The target is a DUF1902 domain-containing protein from Actinomycetes, and the sequence used here may be a single domain of it. Its site spans a proline-rich stretch near the N-terminus, several strands, a glycine-rich turn and the end of a helix.

Target sequence: MSSPRPRGAPSTLIVEVDYIEPGRWIVAIDAPGGSFSTETNAASKVEAAARAAIAEVLRVVDVELVFVGFDGRPWSPSATD

The binder is an antibody Fv, numbered sequentially along each chain.

Starting design: VH: QVQLVQSGAEVKKPGSSVKVSCKASGGSISLRIVSWVRQAPGQGLEWMGWIVPLIDSTNYAQKFQGRVIITADESSNTAYMELNSLKSEDTAVYYCAKEVRIRSDDPKKGYDDVLEIWGQGTMVTVSS VL: DIVLTQTPLSLPVSLGDQASISCRSSQSLLLSNGFTPLHWYLQKPGQSPKLLIYKVSNRASGVPDRFSGSGSGTDFTLKISRVEAEDLGVYFCSQLSYNLPGTFGAGTKLELK

Backbone model:
Amino acid sequence: MSSPRPRGAPSTLIVEVDYIEPGRWIVAIDAPGGSFSTETNAASKVEAAARAAIAEVLRVVDVELVFVGFDGRPWSPSATD
Amino acid sequence: QVQLVQSGAEVKKPGSSVKVSCKASGGSISLRIVSWVRQAPGQGLEWMGWIVPLIDSTNYAQKFQGRVIITADESSNTAYMELNSLKSEDTAVYYCAKEVRIRSDDPKKGYDDVLEIWGQGTMVTVSS
Amino acid sequence: DIVLTQTPLSLPVSLGDQASISCRSSQSLLLSNGFTPLHWYLQKPGQSPKLLIYKVSNRASGVPDRFSGSGSGTDFTLKISRVEAEDLGVYFCSQLSYNLPGTFGAGTKLELK
Repeated sequence: MSSPRPRGAPSTLIVEVDYIEPGRWIVAIDAPGGSFSTETNAASKVEAAARAAIAEVLRVVDVELVFVGFDGRPWSPSATD
Repeated sequence: QVQLVQSGAEVKKPGSSVKVSCKASGGSISLRIVSWVRQAPGQGLEWMGWIVPLIDSTNYAQKFQGRVIITADESSNTAYMELNSLKSEDTAVYYCAKEVRIRSDDPKKGYDDVLEIWGQGTMVTVSS
Repeated sequence: DIVLTQTPLSLPVSLGDQASISCRSSQSLLLSNGFTPLHWYLQKPGQSPKLLIYKVSNRASGVPDRFSGSGSGTDFTLKISRVEAEDLGVYFCSQLSYNLPGTFGAGTKLELK
């Protein structure tokens, strides 16, 4: 069960995804007041890693995510894994 | 590097509106927050609101709710702040600011330092 | 809204002095995992503000290591180990929390004695 969205909080967050090397992906969340990041070992795990970091840092689970590569283009795990 | 250039100074009458532009060069405004901050003469900084242009997501400070409209046009790489129903206390310098992520020179790190770029400011004077 | 209270409002110094500026918030800014959206800016006369320190203690790109930030919860400090002429100006702390309006402190003017 997701937490209620705090008053004034954005309903959507941008997640920047950066492939470093096999088994290493950087997942950066752009939040008001600053950004924070986490890592994962596969493209298929990027969304779960982002949501875990958001829940830990912002204490929010009911948020929409827009994934982009470091080049700003839409990103999805099906293109690279 | 990324630069933000704002539109020129304006003199306005009470009750009118102003729209300040903030054009980015050397990088896209589409990702990360573009913030609008103002500073009345001799006073401190006051946060007005922000936009994430890619997703057209906005947030406005309560004080300005109903009077401020923040927009962006990705094709011109420009953000805008419109303030309506101007009063003399709206006389201030208006700034746009954008967070920029700088890439590491080590391709293995992927993450880089944070840089925040501010526009030069736009003086808006409201007087009869 | 979160109120940020800076002290002192004016800080006269000699070049080479150590300077210390305090920022106290009306509510804790500490989130889980230590994330704290408390930032410091310097505004020199006639210029736009410039980010110095973000998230309490991280120096922004290009900021000299004589600037350091510390603190937690509600009490935060900016220190300058050896003041140089280019450090003079007004320092602001700020916060922009995920779920609350952004705010700035009133500023601390660092000026020569």

Structures and outcomes alike are computed, so each effect on binding is a prediction from a modelled interface rather than a measurement. Each round alters the incumbent, the best design so far.

Round 1 pairs light-chain L96E and Y98F, both in CDR-L3. Leu96 rests on target Pro32 and Gly33, with a backbone hydrogen bond to the latter. Tyr98 lies against target Ala9, Pro10, Pro32, Leu58 and Val60 and hydrogen-bonds to the Pro10 backbone. The predicted effect on binding is unfavorable, and the variant has no reliable pose. Either a charge on a nonpolar surface or the missing hydroxyl could be responsible.

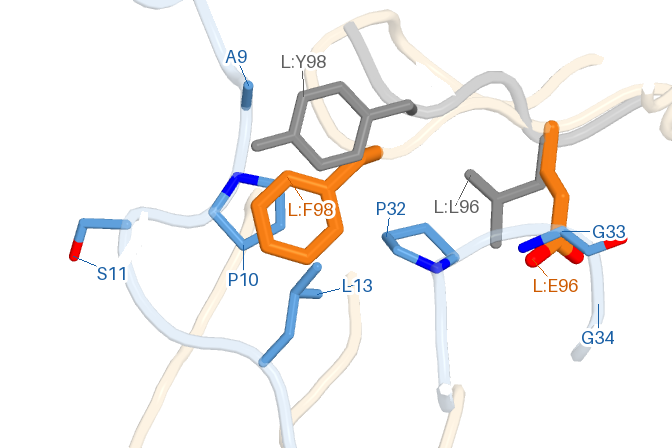
Light-chain L96E and Y98F overlaid on the earlier pose, with old side chains in gray, new ones in orange and target residues, including Pro10, Pro32 and Gly33, in blue. Each close-up shows one of several predicted models, with close polar atoms joined by dashes; the text follows the consensus of the predictions, so the two can differ.

Round 2 tries heavy-chain I55F in CDR-H2, where isoleucine sits against target Thr12, Ile14 and Val66. With this substitution, binding is expected to weaken greatly. The new contacts are uncertain, but this strand surface may fit a compact, branched side chain better than a broad ring.

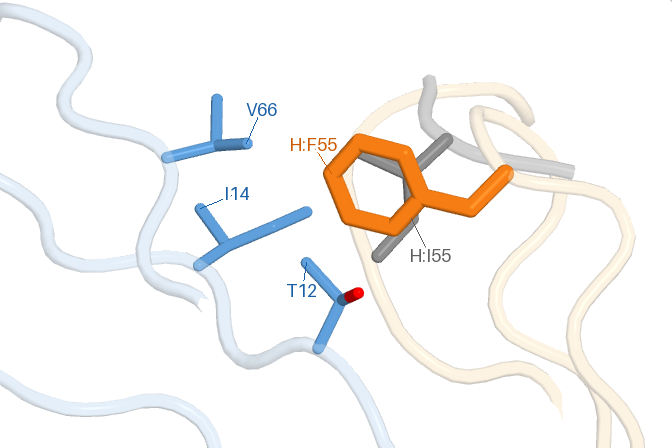
Heavy-chain I55F beside target Thr12, Ile14 and Val66.

Round 3 combines heavy-chain R103I, at a CDR-H3 arginine leaning on target Phe70, with light-chain Y98V, at the tyrosine spanning target Pro10 and Leu58. For binding, the computed result is a large loss relative to the incumbent. No dependable pose emerges. Both replacements are shorter and may fail to reach their partners, though their effects cannot be separated.

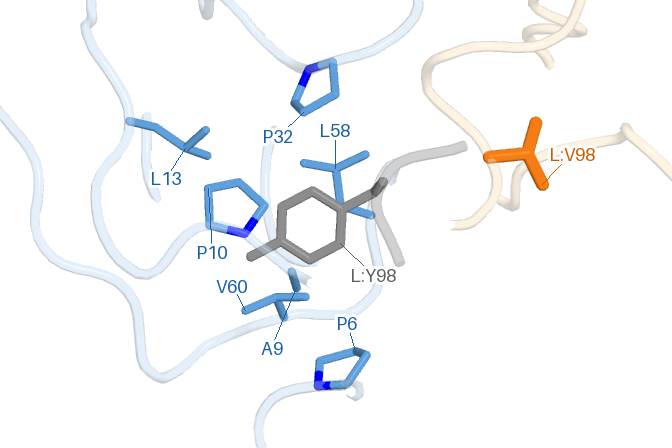
Light-chain Y98V overlaid on the earlier pose, near target Pro10, Pro32, Leu58 and Val60.

Round 4 makes light-chain N33D in CDR-L1, whose asparagine only grazes target Glu56 and Val57. The modelled interaction loses strength against the incumbent. Its geometry is unresolved, but since the side chain keeps nearly the same shape, repulsion from target Glu56 is a reasonable inference.

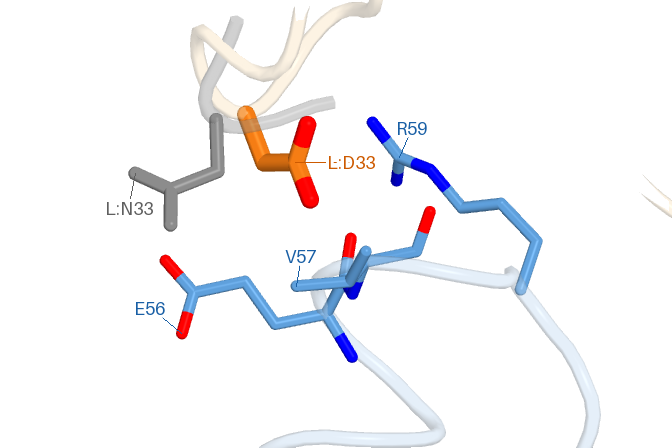
Light-chain N33D beside target Glu56, Val57 and Arg59.

Round 5 introduces heavy-chain I55S, again replacing the isoleucine on target Thr12, Ile14 and Val66. The predicted effect is unfavorable, with no trustworthy pose. Serine probably covers too little of this largely nonpolar patch. Together with the phenylalanine result, this suggests that the position needs both hydrophobicity and a particular shape.

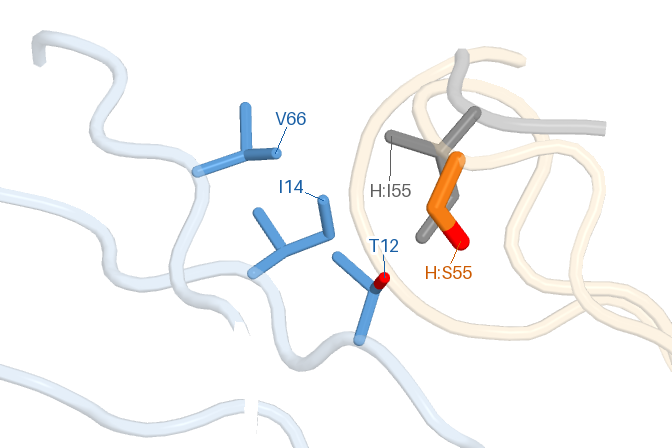
Heavy-chain I55S beside target Thr12, Ile14 and Val66.

Round 6 joins light-chain K55W and Y98D. Lys55, in CDR-L2, hydrogen-bonds to the backbone of target Ser35, while Tyr98 covers the patch around target Pro10. If both are introduced, binding is predicted to weaken sharply. The variant cannot be placed with confidence. Tryptophan removes a flexible amino group and aspartate brings charge to a hydrophobic patch, so either could be costly.

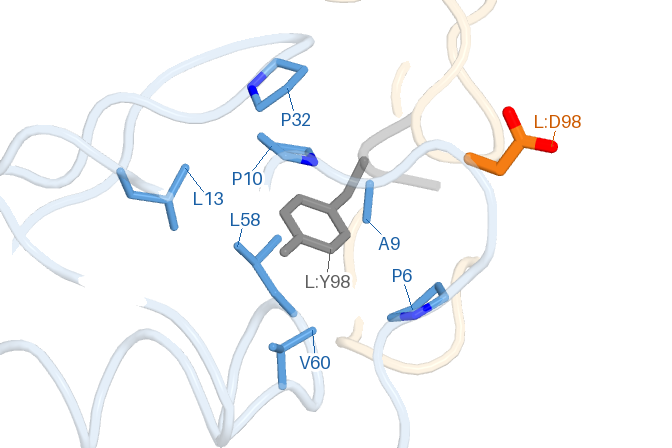
Light-chain Y98D overlaid on the earlier pose, near target Pro10, Leu13, Leu58 and Val60.

Round 7 tests light-chain P37D, at a CDR-L1 proline resting on target Gly33. The computed binding result is a loss relative to the incumbent, without a settled pose. Glycine offers only backbone, so a carboxylate pressed against it may shed water without finding a good partner.

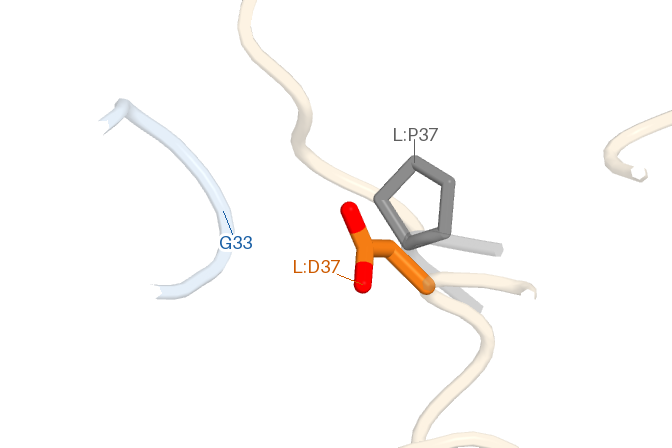
Light-chain P37D beside target Gly33.

Round 8 makes heavy-chain L54W in CDR-H2, where leucine touches target Ile14. The predicted interaction is weaker than the incumbent's. No contacts can be assigned securely, though the large indole may fit poorly where leucine sat.

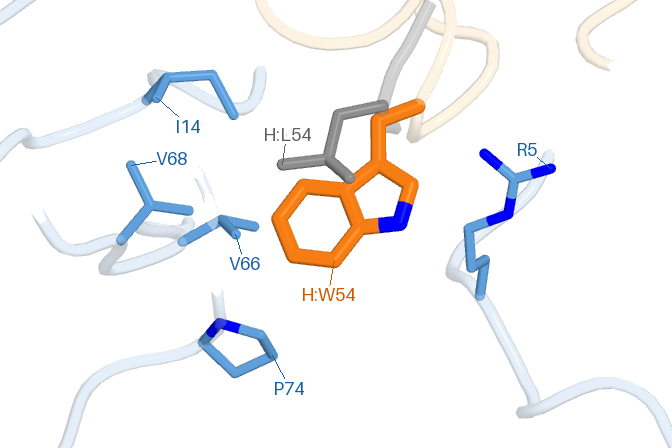
Heavy-chain L54W near target Arg5, Ile14, Val66 and Val68.

Round 9 couples heavy-chain L54I, at that same contact with target Ile14, to heavy-chain R101Y in CDR-H3. Arg101 forms a salt bridge with target Asp30, hydrogen-bonds to Ser35 and lies against Phe70. The pair's predicted effect is unfavorable, and the pose is uncertain. Removing a positive charge beside an acid is a plausible cause, but the altered branching at heavy-chain position 54 may also matter.

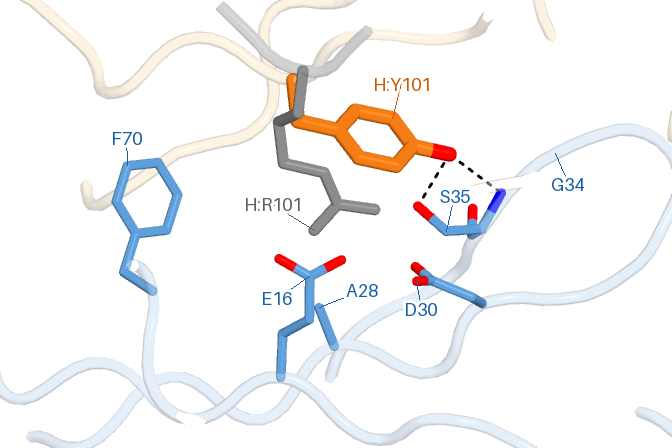
Heavy-chain R101Y near target Glu16, Asp30, Ser35 and Phe70.

Round 10 brings together heavy-chain G110K and light-chain Y98T. Gly110, in CDR-H3, just brushes target Asp18 and Ile20, while Tyr98 reaches from target Pro10 to Val60. With these substitutions, binding is expected to weaken. There is no firm pose to inspect. Threonine keeps a hydroxyl but lacks tyrosine's reach, and lysine could disturb a loop shape that depends on glycine.

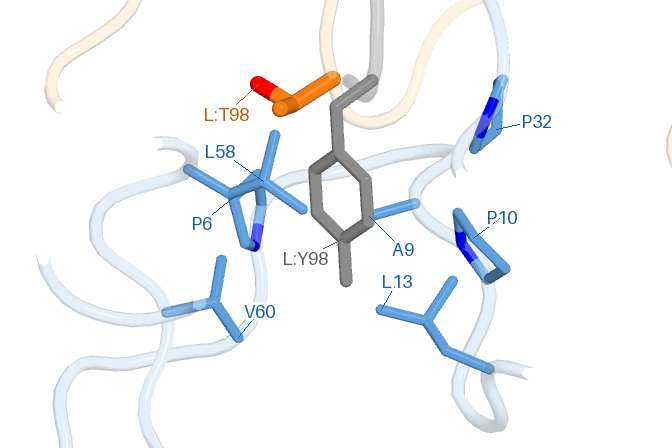
Light-chain Y98T overlaid on the earlier pose, near target Pro10, Pro32, Leu58 and Val60.

Round 11 tries heavy-chain D112P, at a CDR-H3 aspartate in marginal contact with target Phe70. Computed binding falls below the incumbent's, and the placement is unreliable. So slight a contact does not explain the result; proline may instead constrain the loop unhelpfully.

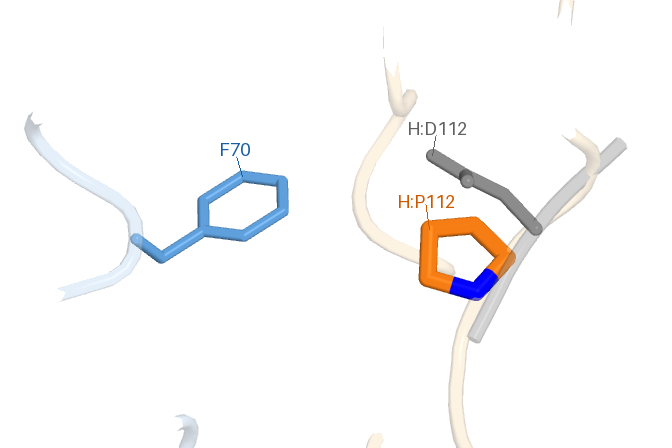
Heavy-chain D112P beside target Phe70.

Round 12 pairs heavy-chain V52I and L54S, whose original CDR-H2 side chains both meet target Ile14. The modelled interaction loses strength, with no well-defined pose. One substitution adds bulk and the other removes hydrophobic surface, and either might spoil the fit around that target isoleucine.

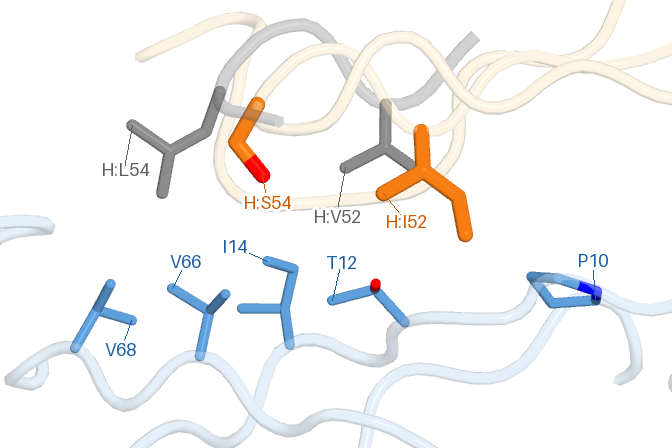
Heavy-chain V52I and L54S near target Thr12, Ile14, Val66 and Val68.

Round 13 combines heavy-chain N59Q and light-chain P37T. Asn59, in CDR-H2, hydrogen-bonds to the backbone of target Gly8, and Pro37 rests on target Gly33. The predicted effect is strongly favorable, and the pair is carried forward in a new incumbent. Both new residues keep their predecessors' contacts. Light-chain Phe35 gains contact with target Ala31, while heavy-chain Arg32 loses its salt bridge to target Glu16 and light-chain Leu96 loses its backbone bond to target Gly33. A longer amide or a less constrained CDR-L1 may seat the binder better, but the contacts do not explain so large a gain, and neither substitution can be credited alone.

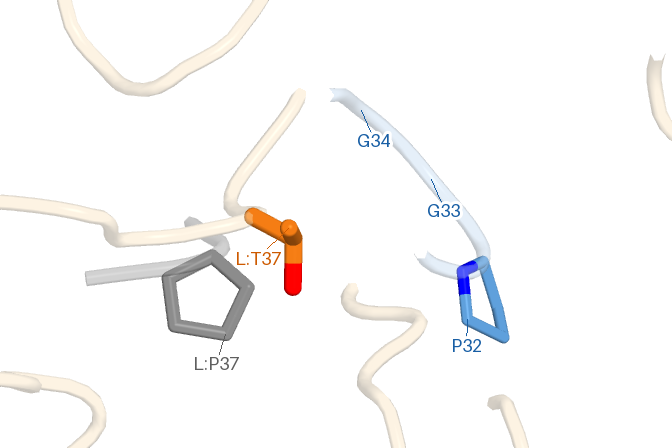
Light-chain P37T beside target Pro32, Gly33 and Gly34.

Round 14 makes heavy-chain L31H and R101L. In this incumbent, Leu31 of CDR-H1 touches target Val68 and Gly72, and Arg101 forms salt bridges with target Glu16 and Asp30. If the pair is introduced, binding is predicted to weaken. His31 keeps the leucine's contacts and adds a hydrogen bond to target Glu16, which also regains its bridge to heavy-chain Arg32. Leu101, however, merely touches target Ser35, and heavy-chain Glu99 now lies close to the like-charged target Asp30. The contacts of heavy-chain Leu54 with target Ile14 and of light-chain Phe35 with target Ala31 also disappear. Poorer charge balance is a likely reason, consistent with round 9, although neither round isolates the arginine.

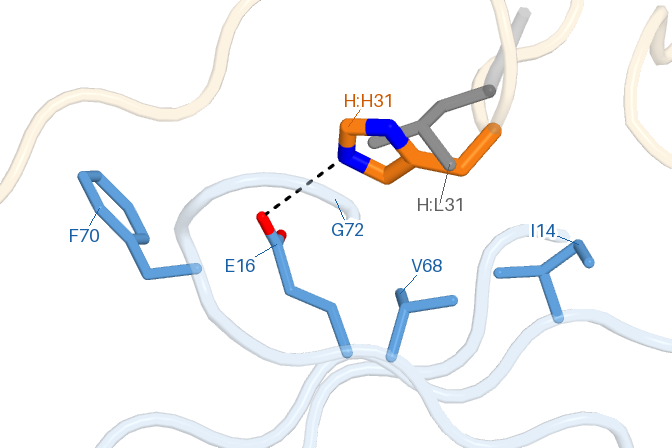
Heavy-chain L31H near target Ile14, Glu16, Val68 and Gly72.

Round 15 tests light-chain T37S, replacing the threonine on target Gly33. For binding, the computed result is a loss relative to the incumbent. Serine still touches that glycine, and both bonds lost in round 13 return, but light-chain Phe35 leaves target Ala31. Threonine's methyl group may help position CDR-L1, something proline, aspartate and serine might each do less well. Notice that restoring polar bonds need not improve the prediction.

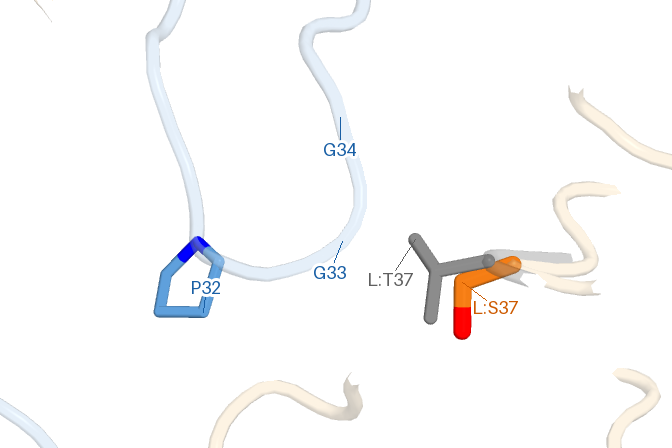
Light-chain T37S beside target Pro32, Gly33 and Gly34.

Round 16 introduces light-chain S97V, at a CDR-L3 serine that only skims target Pro32. The modelled interaction loses a great deal of strength. Valine makes no consistent target contact. Heavy-chain Leu31 gains target Ile14, but light-chain Phe35 loses target Ala31 and light-chain Tyr98 loses target Leu13. The effect is probably indirect, with a branched side chain shifting the loops that carry these aromatics.

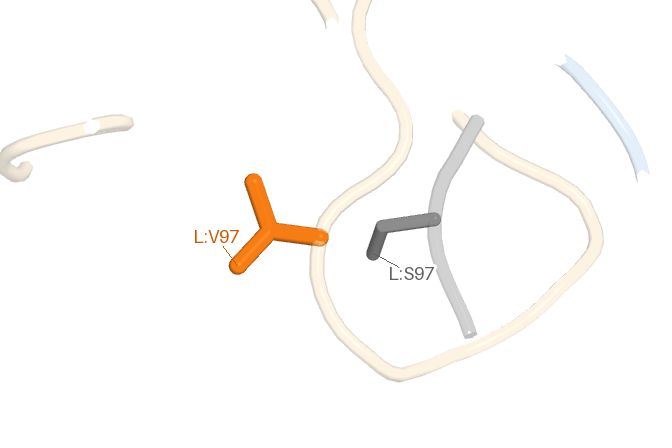
Light-chain S97V with the earlier binder overlaid on the new pose, and no target residue near enough to be drawn.

Round 17 makes light-chain S32G in CDR-L1. The serine lies against target Glu56 and Val57 and hydrogen-bonds to Arg59 and the Glu56 backbone. The predicted effect is favorable, and this variant becomes the incumbent. Glycine trades those contacts for a backbone-to-backbone hydrogen bond with target Val57. Light-chain Phe35 also reaches target Leu58, and heavy-chain Leu31 picks up target Ile14. Removing the side chain probably lets the loop settle closer to the end of the helix.

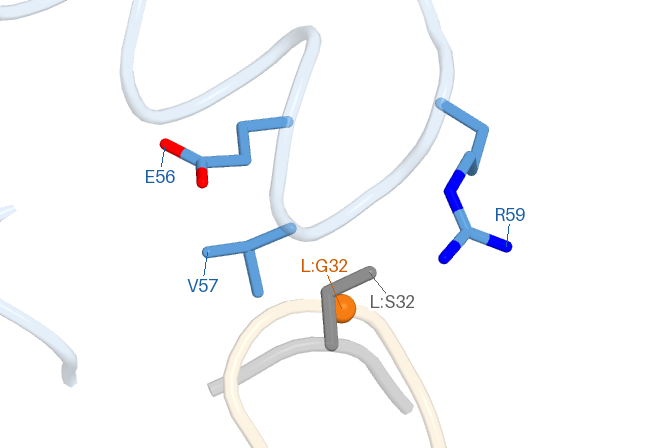
Light-chain S32G beside target Glu56, Val57 and Arg59.

The best design overall carries heavy-chain N59Q with light-chain P37T and S32G. It is predicted to bind far better than the starting design, although its modelled interface is only moderately confident.

Final design: VH: QVQLVQSGAEVKKPGSSVKVSCKASGGSISLRIVSWVRQAPGQGLEWMGWIVPLIDSTQYAQKFQGRVIITADESSNTAYMELNSLKSEDTAVYYCAKEVRIRSDDPKKGYDDVLEIWGQGTMVTVSS VL: DIVLTQTPLSLPVSLGDQASISCRSSQSLLLGNGFTTLHWYLQKPGQSPKLLIYKVSNRASGVPDRFSGSGSGTDFTLKISRVEAEDLGVYFCSQLSYNLPGTFGAGTKLELK

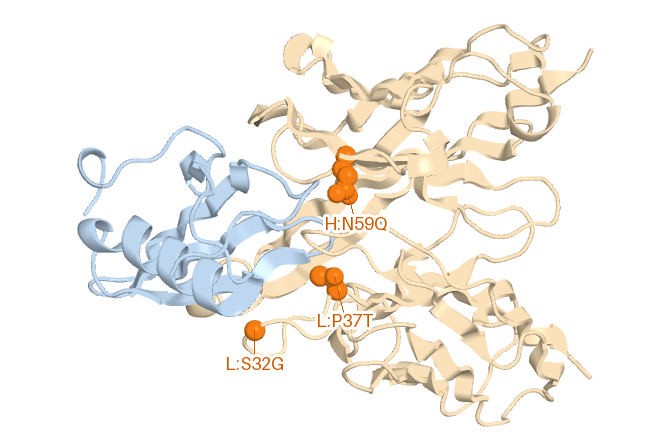
The whole final complex, with the target in pale blue, the binder in pale orange and side chains that differ from the start as orange spheres.

For this target, the predictions favor well-fitted nonpolar contacts supported by backbone hydrogen bonds. The strand surface around target Ile14 suits the aliphatic heavy-chain Leu31, Val52, Leu54 and Ile55, with neither a large ring nor a serine favored in place of Ile55. Light-chain Tyr98 covers target Pro10, Leu13, Leu58 and Val60, and light-chain Phe35 spans target Ala31 to Leu58. Every variant lacking that tyrosine fares worse, though each carries a second substitution.

Near the target's glycine-rich turn and helix end, the predictions favor small, uncharged light-chain residues: threonine at 37, glycine at 32 and serine at 97. Exposed target backbone at Gly8, Gly33 and Ser35 is met by heavy-chain Gln59 and light-chain His39 and Lys55, respectively. The target's acidic Glu16, Asp18, Glu21 and Asp30 appear to call for the positive charges of heavy-chain Arg32, Arg101, Arg103 and Lys108.

The predictions argue against aspartate at light-chain 33 or 37, tryptophan at heavy-chain 54, proline at heavy-chain 112 and valine at light-chain 97. The last two show that a residue with little target contact can still matter, probably by shaping its loop.